# Nanobody variants against an XRE family transcriptional regulator

The target is an XRE family transcriptional regulator from Enterobacterales, possibly one domain of it.

Target sequence: MEDFNFHAFWNGLNKEDRVAFADKAGVTVGYIRTHLSYARRQPGLKTIRRLHQACTEHGAAVTMEELIRFFE

Starting design, a nanobody (both chains are numbered sequentially as shown): EVQLVESGGGLVQAGDSLRLSCTASGRTSRIGVMAWFRQAPGKEREFVSVIRLAIGKTDYADSVRGRFSISADSAKNTVYLQMNSLKPEDTAVYYCAVSRIGYGDALYRPDGYDHWGQGTQVTVSS

Computed backbone of the complex, before any changes:
């Protein structure tokens, strides 16, 4: 059942980790902060794959399906 | 299910070093973070150190920073805690813990972790 709370995860990263995360994901910190973390925009396939890799690297062992559900 | 087994505890003198190990088995692909906590008699379980497994990024409680070092051998699903310059104040049961997802401040609290080991006793005599 449990949904991945990407918003909470993202807000739990410190400033340096947010920059590294955004860089890995191929988007800006601002775009994540204002749009993606609130699921206001559905990322394309390339971006969501990169978001998944960034999540894994920064301590969220989530599946692609769990990440996709956040944006549905 | 994930199972955690700690080892390496013991009785040492102040100034000595000791290395703890924690080996995870079971569904280890579902582990995002691993941490060490400790509990002294009559006290609450407190944060010692954490590692984000995929990139090896670490953090430490201020009381152990510079003396303790956490590391991982992901091939063995094992995390180590190297404890140098041990003090009587380090006397405690040391617990290994894991979580699938590390949610910021929850990394530093026991309620942020899904699975726990049985603990290993470390006693530092003066």
């Amino acid at each position: 059942m449990e949904d991945f709370n990407f918003h909470a995860f993202w807000n739990g990263l410190n400033k340096e980790d947010r920059v590294a995360f955004a860089d890995k994901a191929g988007v800006t910190v601002g775009y994540i902060r204002t749009h993606l973390s609130y699921a206001r925009r559905q990322p394309g396939l390339k971006t969501i794959r990169r978001l998944h890799q960034a999540c894994t690297e920064h301590g969220a062992a989530v599946t692609m399906e769990e990440l996709i559900r956040f944006f549905e | 299910e994930v199972q955690l087994v700690e080892s390496g505890g013991g009785l040492v003198q102040a100034g000595d070093s000791l290395r703890l190990s924690c080996t995870a088995s079971g569904r280890t692909s579902r582990i995002g973070v691993m941490a060490w906590f400790r509990q002294a008699p009559g006290k609450e379980r407190e944060f010692v150190s954490v590692i984000r497994l995929a990139i090896g990024k670490t953090d430490y409680a201020d009381s152990v920073r510079g003396r303790f070092s956490i590391s991982a051998d992901s091939a063995k699903n094992t995390v180590y805690l190297q404890m140098n310059s041990l003090k009587p104040e380090d006397t405690a049961v040391y617990y290994c813990a894991v979580s699938r997802i590390g949610y910021g401040d929850a990394l530093y609290r026991p309620d942020g972790y899904d699975h726990w080991g049985q603990g290993t006793q470390v006693t530092v005599s003066s």

Every structure and every binding outcome on this page was computed; none was measured.

## 1. S29T and G102L

The first variant made two swaps in the starting design, S29T and G102L. Affinity of the binder for the target following them, with the starting design as reference, was predicted to decrease by a large margin, so neither was kept. Ser29, in CDR1, only grazed the target's Ala61. Gly102, in CDR3, formed a backbone-to-backbone hydrogen bond with the target's Gly59. Neither new side chain could be placed with confidence. Leucine's bulk may have disturbed a spot where glycine had no side chain at all, but the paired test can't assign the fault.

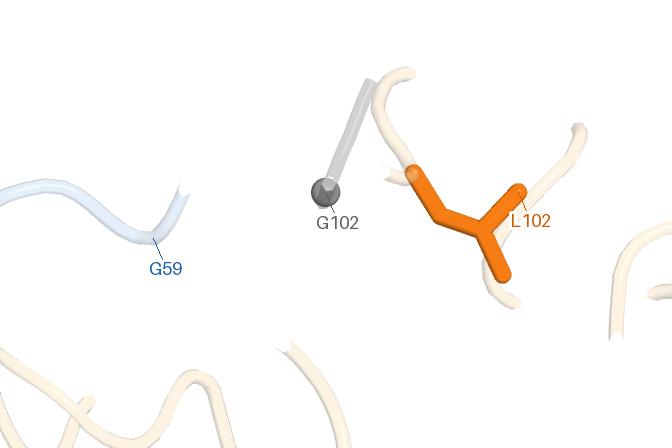
Close-up of G102L with the target's Gly59; the old side chain is gray, the new one orange and the target blue. Throughout, dashed lines are the polar contacts of just the one model drawn; the description keeps to bonds found in a majority of the models.

## 2. R100D and G104Q

This variant paired R100D with G104Q, again in the starting design. With both made, the binder was predicted to bind the target much worse, and the best design so far stayed as it was. Arg100, in CDR3, made a salt bridge with the target's Glu66, packed against Ala61 and hydrogen-bonded to that residue's backbone through both its own backbone and its side chain. Gly104, also in CDR3, came only lightly near the target's Gly12. The new contacts were not reliably modelled. Aspartate probably suits this place badly, since its negative charge would face another one on Glu66. The share owed to G104Q is unknown.

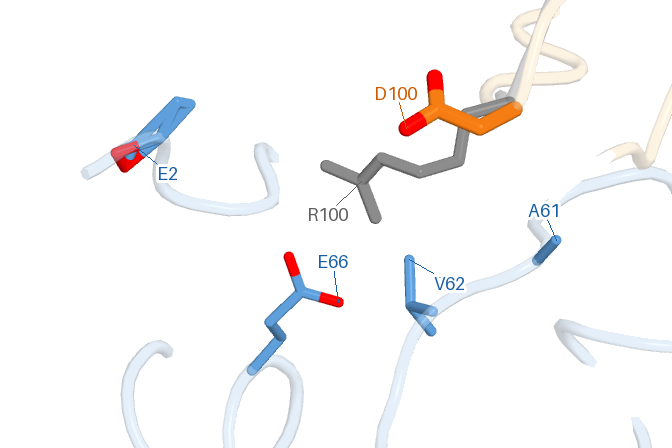
Close-up of R100D, laid onto the earlier design's pose, with the target's Glu2, Ala61, Val62 and Glu66.

## 3. R100I

Here R100I was the only swap. After it, the predicted affinity for the target was far lower, and Arg100 was retained. The arginine's salt bridge with the target's Glu66 and its contacts with Ala61 were the interactions at stake, and the model gave no dependable position for the isoleucine. Isoleucine has no charge to pair with Glu66 and no polar group to hydrogen-bond from its side chain, which plausibly accounts for much of the loss. Because nothing else changed, this result does belong to position 100.

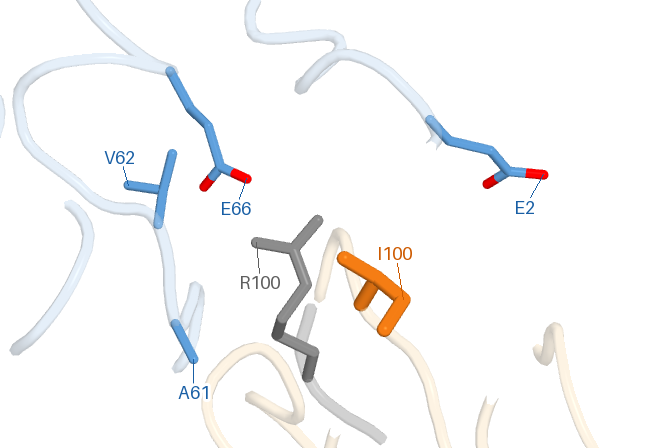
Close-up of R100I with the target's Glu2, Ala61, Val62 and Glu66.

## 4. I55P

The swap was I55P, made alone in CDR2. With it, the association of this binder with the target seemed to deteriorate in the prediction, by a clear margin, and Ile55 stayed. Ile55 packed against the target's Glu57, touching no other target residue closely. How proline would sit there was left unresolved. Proline is smaller than isoleucine and stiffens the backbone, so it may have upset the shape of the loop as well as this one contact.

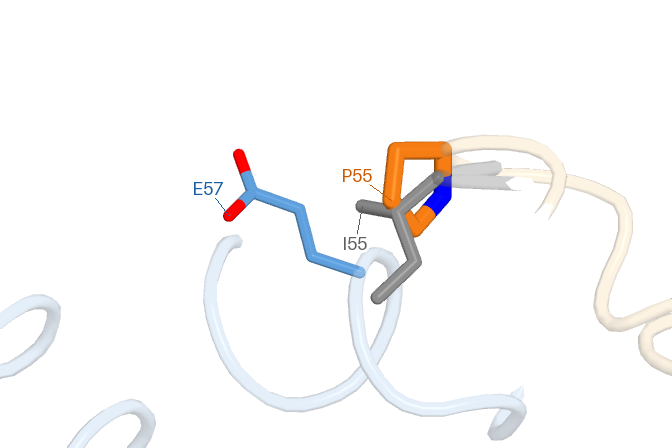
Close-up of I55P with the target's Glu57.

## 5. R52Y and I101N

This variant combined R52Y in CDR2 with I101N in CDR3. With the two swaps, the binder was predicted to bind the target far less tightly, and neither was carried forward. Arg52 made a salt bridge with the target's Asp17, and its side chain hydrogen-bonded to the backbone of His58. Ile101 packed against the target's Phe4, Ala60 and Val62. No trustworthy contacts emerged for either replacement. A likely reason is mismatched chemistry: tyrosine brings no positive charge for Asp17, and asparagine is polar where the neighbors are mostly greasy. The two effects were not separated.

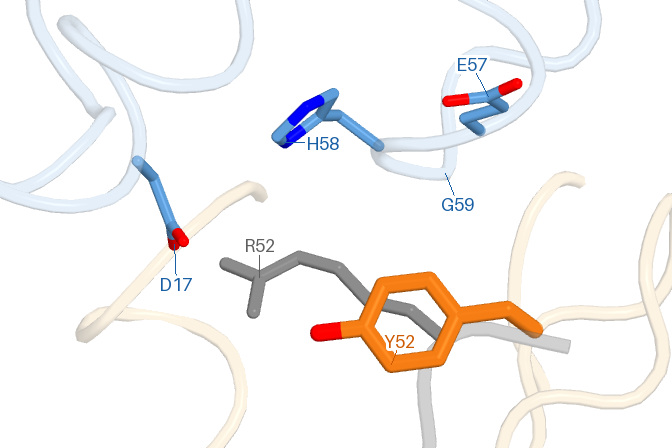
Close-up of R52Y with the target's Asp17, Glu57, His58 and Gly59.

## 6. G32N and V33M

Two neighbors in CDR1 were changed together, G32N and V33M. Affinity of the binder for the target following these swaps, relative to the best design so far, was predicted to drop sharply, and both were discarded. The contacts they replaced were slight: Gly32 lay near the target's Gly59 and Ala61, and Val33 near Gly59. The modelled position of the new pair was too uncertain to read. Both new side chains are larger than the old ones, so crowding is a reasonable guess, but the old contacts alone don't explain so large a loss.

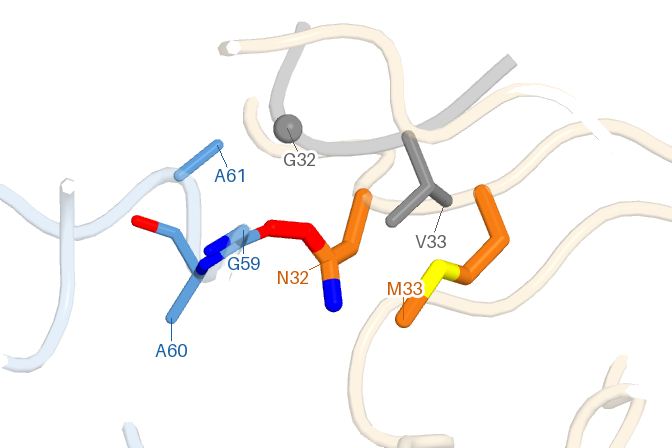
Close-up of G32N and V33M with the target's Gly59, Ala60 and Ala61.

## 7. A54R and I101D

This variant joined A54R in CDR2 to I101D in CDR3. With both in place, the binder was predicted to bind the target much worse, so the best design so far did not change. Ala54 packed against the target's Glu57, and Ile101 sat among Phe4, Ala60 and Val62. Neither replacement settled into a position the model could support. Aspartate puts a charge among largely nonpolar neighbors, which is probably unfavorable. Whether arginine at 54 helped or hurt can't be told from this pair.

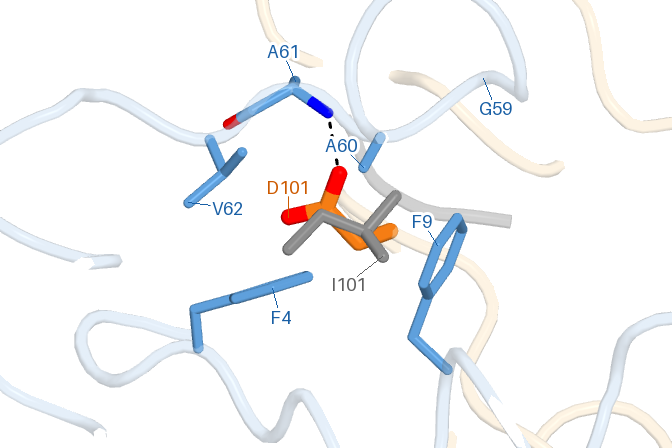
Close-up of I101D with the target's Phe4, Phe9, Gly59, Ala60, Ala61 and Val62.

## 8. R100S and I101Y

Adjacent CDR3 residues were swapped here, R100S and I101Y. After the change, the predicted affinity for the target was far lower, and both original residues were kept. Arg100 had supplied the salt bridge with the target's Glu66 and the bonds to the backbone of Ala61; Ile101 had packed on Phe4, Ala60 and Val62. The new interface could not be modelled reliably. Serine is short and uncharged, so it can't replace the salt bridge, a plausible part of the loss. That leaves tyrosine at 101 without a fair test of its own.

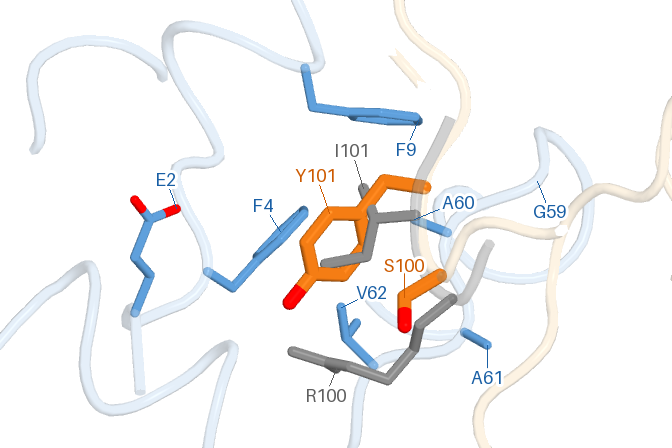
Close-up of I101Y and R100S with the target's Glu2, Phe4, Phe9, Gly59, Ala60, Ala61 and Val62.

## 9. I55V and G102H

The swaps were I55V in CDR2 and G102H in CDR3. With them, the association of this binder with the target seemed to deteriorate badly in the prediction, and neither was adopted. Ile55 packed on the target's Glu57, while Gly102 held its backbone-to-backbone hydrogen bond with Gly59. Where the new side chains would go remained unclear. Valine is a mild change from isoleucine, whereas histidine adds a whole ring where glycine had nothing; that bulk may have been hard to fit, though no variant tested it alone.

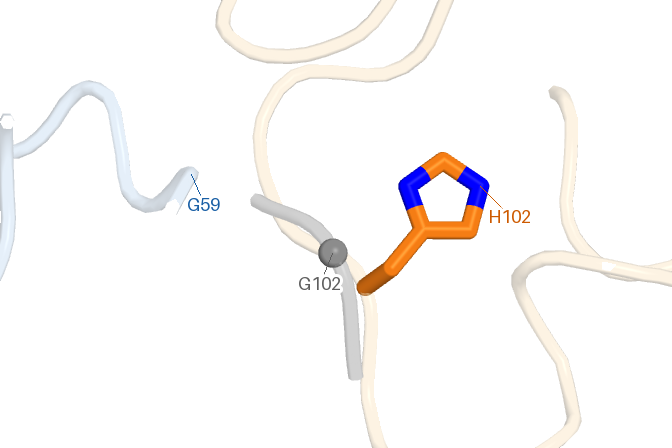
Close-up of G102H with the target's Gly59.

## 10. R30K and Y103V

This variant carried R30K in CDR1 and Y103V in CDR3. With both swaps, the binder was predicted to bind the target far less tightly, so the best design so far stood. Arg30 made a salt bridge with the target's Glu66. Tyr103 packed against Phe4, Asn5, Ala8 and Phe9, and its side chain hydrogen-bonded to the backbone of Asn5. The replacements had no well-supported contacts. Lysine keeps the positive charge, but valine has neither the ring nor the hydroxyl of tyrosine, which may have mattered here.

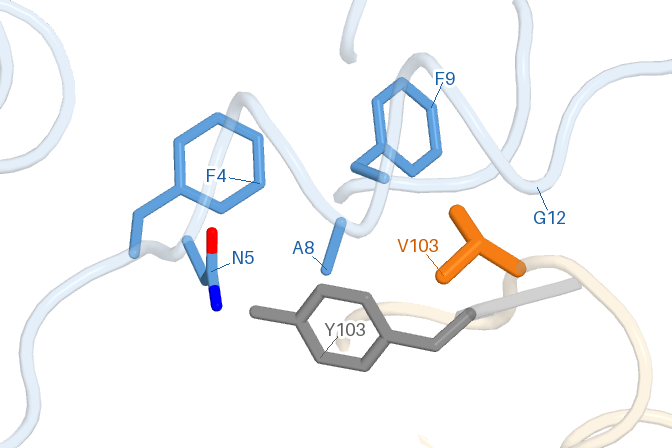
Close-up of Y103V, laid onto the earlier design's pose, with the target's Phe4, Asn5, Ala8, Phe9 and Gly12.

## 11. Y103L

Y103L was made on its own. Affinity of the binder for the target following this swap, with the best design so far as reference, was predicted to decrease greatly, and Tyr103 was kept. The tyrosine had combined broad packing on the target's Phe4, Asn5, Ala8 and Phe9 with a side-chain hydrogen bond to the backbone of Asn5. Leucine's placement was not dependable. Leucine is greasy enough for the phenylalanines but can't form that hydrogen bond and has no aromatic ring, which probably explains the loss. This time the effect can be pinned on position 103.

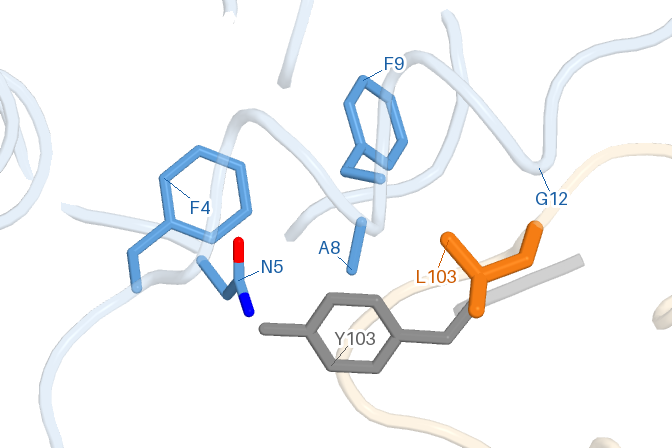
Close-up of Y103L with the target's Phe4, Asn5, Ala8, Phe9 and Gly12.

## 12. R30S and G104H

This variant combined R30S in CDR1 with G104H in CDR3. With both made, the binder was predicted to bind the target better, and it became the best design so far, with both swaps carried forward. Arg30 had paired with the target's Glu66; Ser30 gave up that salt bridge and merely brushed Ala61. Gly104 had hardly met the target's Gly12, whereas His104 packed against it. The larger side chain at 104 may have more than repaid the lost salt bridge, but the two swaps were never tried apart.

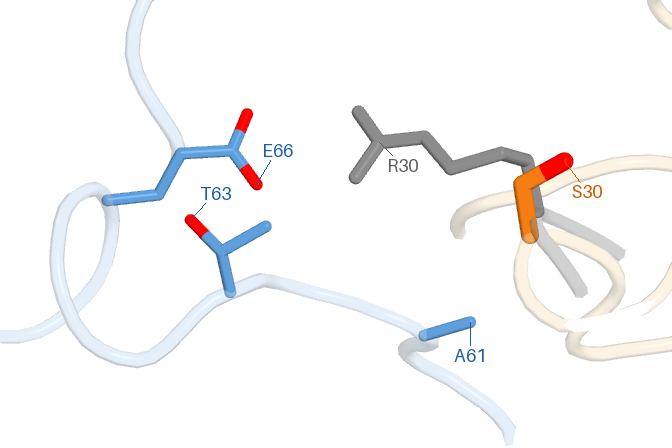
Close-up of R30S with the target's Ala61, Thr63 and Glu66.

## 13. G32H and Y103M

Starting now from the design with Ser30 and His104, this variant added G32H and Y103M. After these swaps, the predicted affinity for the target was far lower, and both were dropped. Gly32 lay close to the target's Gly59 and Ala61 without substantial contact. Tyr103 still packed on Phe4, Asn5, Ala8 and Phe9 and hydrogen-bonded to the backbone of Asn5. The model offered no firm view of either new residue. Methionine is nonpolar and flexible but lacks tyrosine's ring and hydroxyl, a possible cause, with the contribution of His32 unresolved.

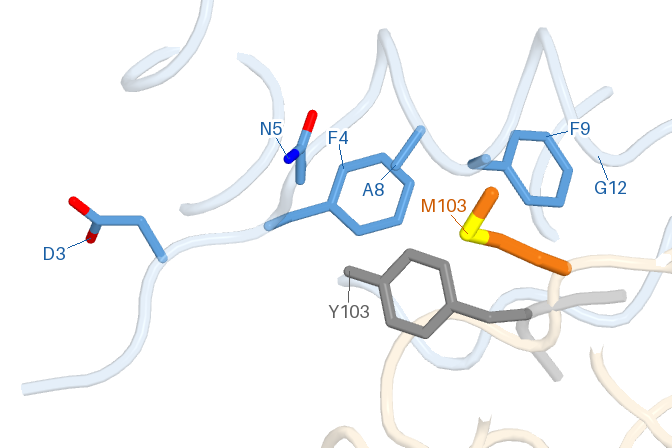
Close-up of Y103M with the target's Asp3, Phe4, Asn5, Ala8, Phe9 and Gly12.

## 14. R52K and I101F

The swaps were R52K in CDR2 and I101F in CDR3. With them, the association of this binder with the target seemed to improve in the prediction, and both joined the best design so far. Lys52 kept what Arg52 had been doing, a salt bridge with the target's Asp17 and packing on His58. Phe101 packed on Glu2, Phe4, Ala61 and Val62, where Ile101 had met Phe4, Ala60 and Val62. Elsewhere, Val33 now packed on Gly59 and His104 on Leu13, while Ala54 lost its contact with Glu57 and Gly102 its backbone bond with Gly59. Phenylalanine's larger nonpolar surface may have helped, though the pair shares the credit.

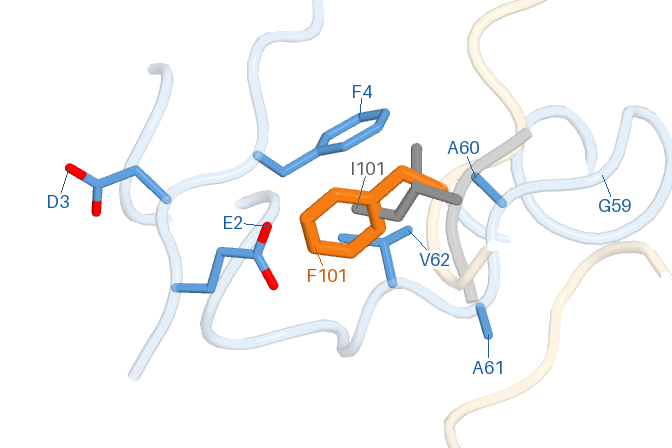
Close-up of I101F with the target's Glu2, Asp3, Phe4, Gly59, Ala60, Ala61 and Val62.

## 15. A54P and F101A

This variant made A54P in CDR2 and F101A in CDR3. With the two swaps, the binder was predicted to bind the target far less tightly, and neither was retained. Ala54 now packed on the target's Thr56, and Phe101 covered Glu2, Phe4, Ala61 and Val62. The replacement contacts were too uncertain to describe. Alanine is much smaller than phenylalanine and would leave most of that surface uncovered, a likely contributor, but proline at 54 could also have done harm.

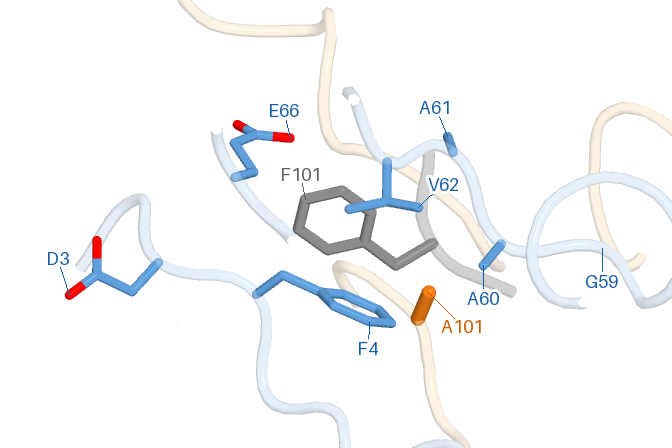
Close-up of F101A with the target's Asp3, Phe4, Gly59, Ala60, Ala61, Val62 and Glu66.

## 16. Y103R

Y103R was a single swap. Affinity of the binder for the target following it, compared with the best design so far, was predicted to fall by a large margin, so Tyr103 remained. Its packing on the target's Phe4, Asn5, Ala8 and Phe9 and its side-chain bond to the backbone of Asn5 were both put at risk. Arginine could not be positioned with any assurance. Arginine can hydrogen-bond, but it is charged and not aromatic, so it probably suits the two phenylalanines poorly.

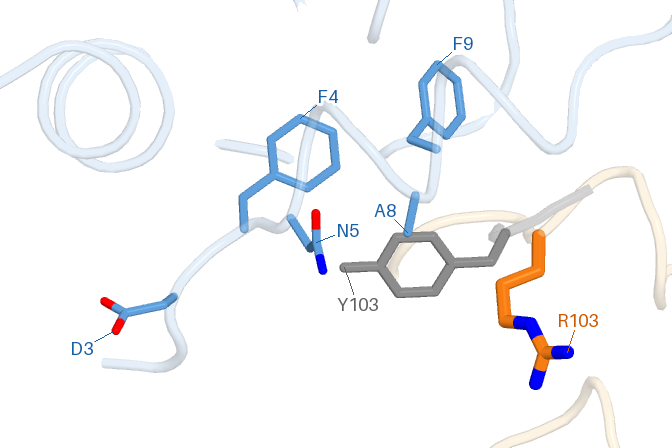
Close-up of Y103R with the target's Asp3, Phe4, Asn5, Ala8 and Phe9.

## 17. Y103Q and D105N

Two CDR3 residues changed here, Y103Q and D105N. With both made, the binder was predicted to bind the target much worse, and the best design so far was left alone. Tyr103 had the same packing and hydrogen bond as before, while Asp105 only skimmed the target's Gly12. No clear arrangement was predicted for the new side chains. Glutamine is polar but has no ring to lay against the phenylalanines, which may be why it failed to substitute. The effect of D105N can't be separated.

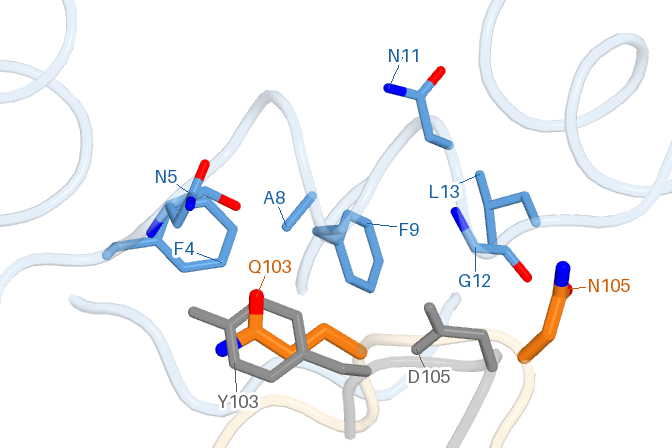
Close-up of Y103Q and D105N with the target's Phe4, Asn5, Ala8, Phe9, Asn11, Gly12 and Leu13.

## 18. I31M

I31M was a lone swap in CDR1. After it, the predicted affinity for the target was higher, and Met31 was carried into the best design so far. Ile31 had only a marginal contact with the target's Ala61, and Met31 had much the same. The modelled contacts therefore don't explain the gain. Both side chains are nonpolar, so the character of the position was preserved.

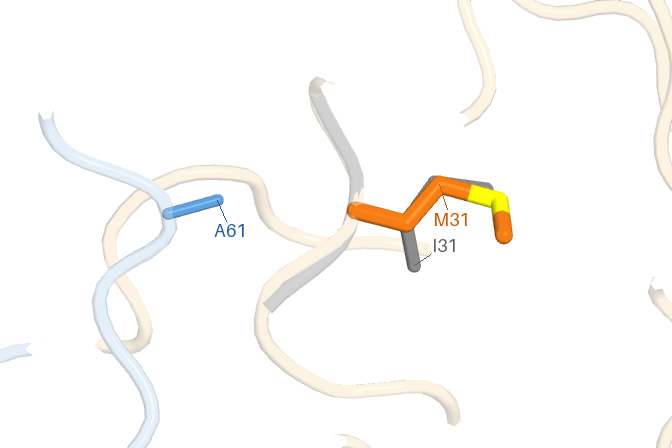
Close-up of I31M with the target's Ala61.

## 19. R100N

The swap was R100N, made alone. With it, the association of this binder with the target seemed to deteriorate severely in the prediction, and Arg100 was kept. As before, the arginine bridged to the target's Glu66, packed on Ala61 and bonded to its backbone. Asparagine's contacts could not be established. It is polar and could still hydrogen-bond, but it is shorter and uncharged, so the missing salt bridge is the likeliest reason.

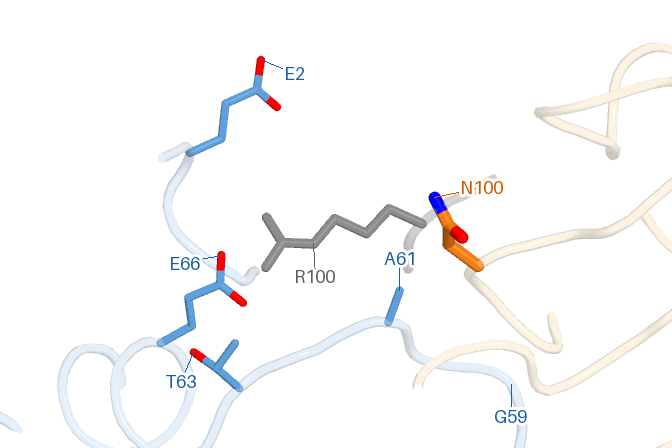
Close-up of R100N with the target's Glu2, Gly59, Ala61, Thr63 and Glu66.

## The best design overall

The best design overall was the I31M variant, which carries five swaps relative to the start: R30S, I31M, R52K, I101F and G104H. It was predicted to bind far better than the starting design, with moderate confidence in its modelled interface.

Final design: EVQLVESGGGLVQAGDSLRLSCTASGRTSSMGVMAWFRQAPGKEREFVSVIKLAIGKTDYADSVRGRFSISADSAKNTVYLQMNSLKPEDTAVYYCAVSRFGYHDALYRPDGYDHWGQGTQVTVSS

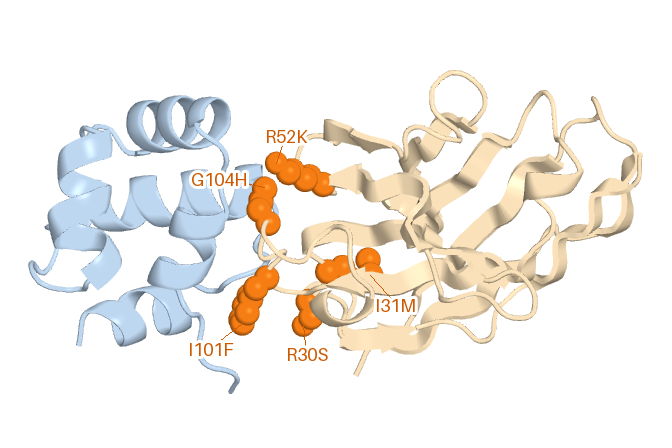
The whole final complex, with the target pale blue, the binder pale orange and the side chains that differ from the start as orange spheres.

## What this target wants from a binder

The predictions favor a binder whose CDR3 carries most of the interface. Position 100 calls for arginine, facing the target's Glu66 and Ala61. Isoleucine and asparagine each failed there alone, and aspartate and serine failed in pairs, so neither a greasy nor a merely polar side chain seems enough.

Position 103 calls for tyrosine, which offers a ring to the target's Phe4 and Phe9 and a hydrogen bond to the backbone of Asn5. Leucine and arginine failed alone; valine, methionine and glutamine failed in company.

Position 101 appears to favor a large nonpolar side chain against Phe4 and Val62. Phenylalanine came with a gain, while asparagine, aspartate and alanine came with losses, all in pairs. Tyrosine remains an open question. At 104, histidine reaches Gly12 and Leu13 and arrived with a gain, also in a pair; glutamine was tried only beside a damaging swap at 100.

In CDR2, a positive charge at 52 suits Asp17: lysine kept the salt bridge, and the uncharged tyrosine was part of a failed pair. Lys57, never varied, also pairs with Asp17. Proline is best avoided at 55, and is doubtful at 54.

The salt bridge from position 30 to Glu66 looks dispensable, at least with His104 present. Larger side chains at Gly32 and Gly102 accompanied only losses, though never alone, so leaving those glycines in place is the cautious choice. One loose end is Asp114, whose negative charge lies close to the target's Glu2 in the final model and was never varied.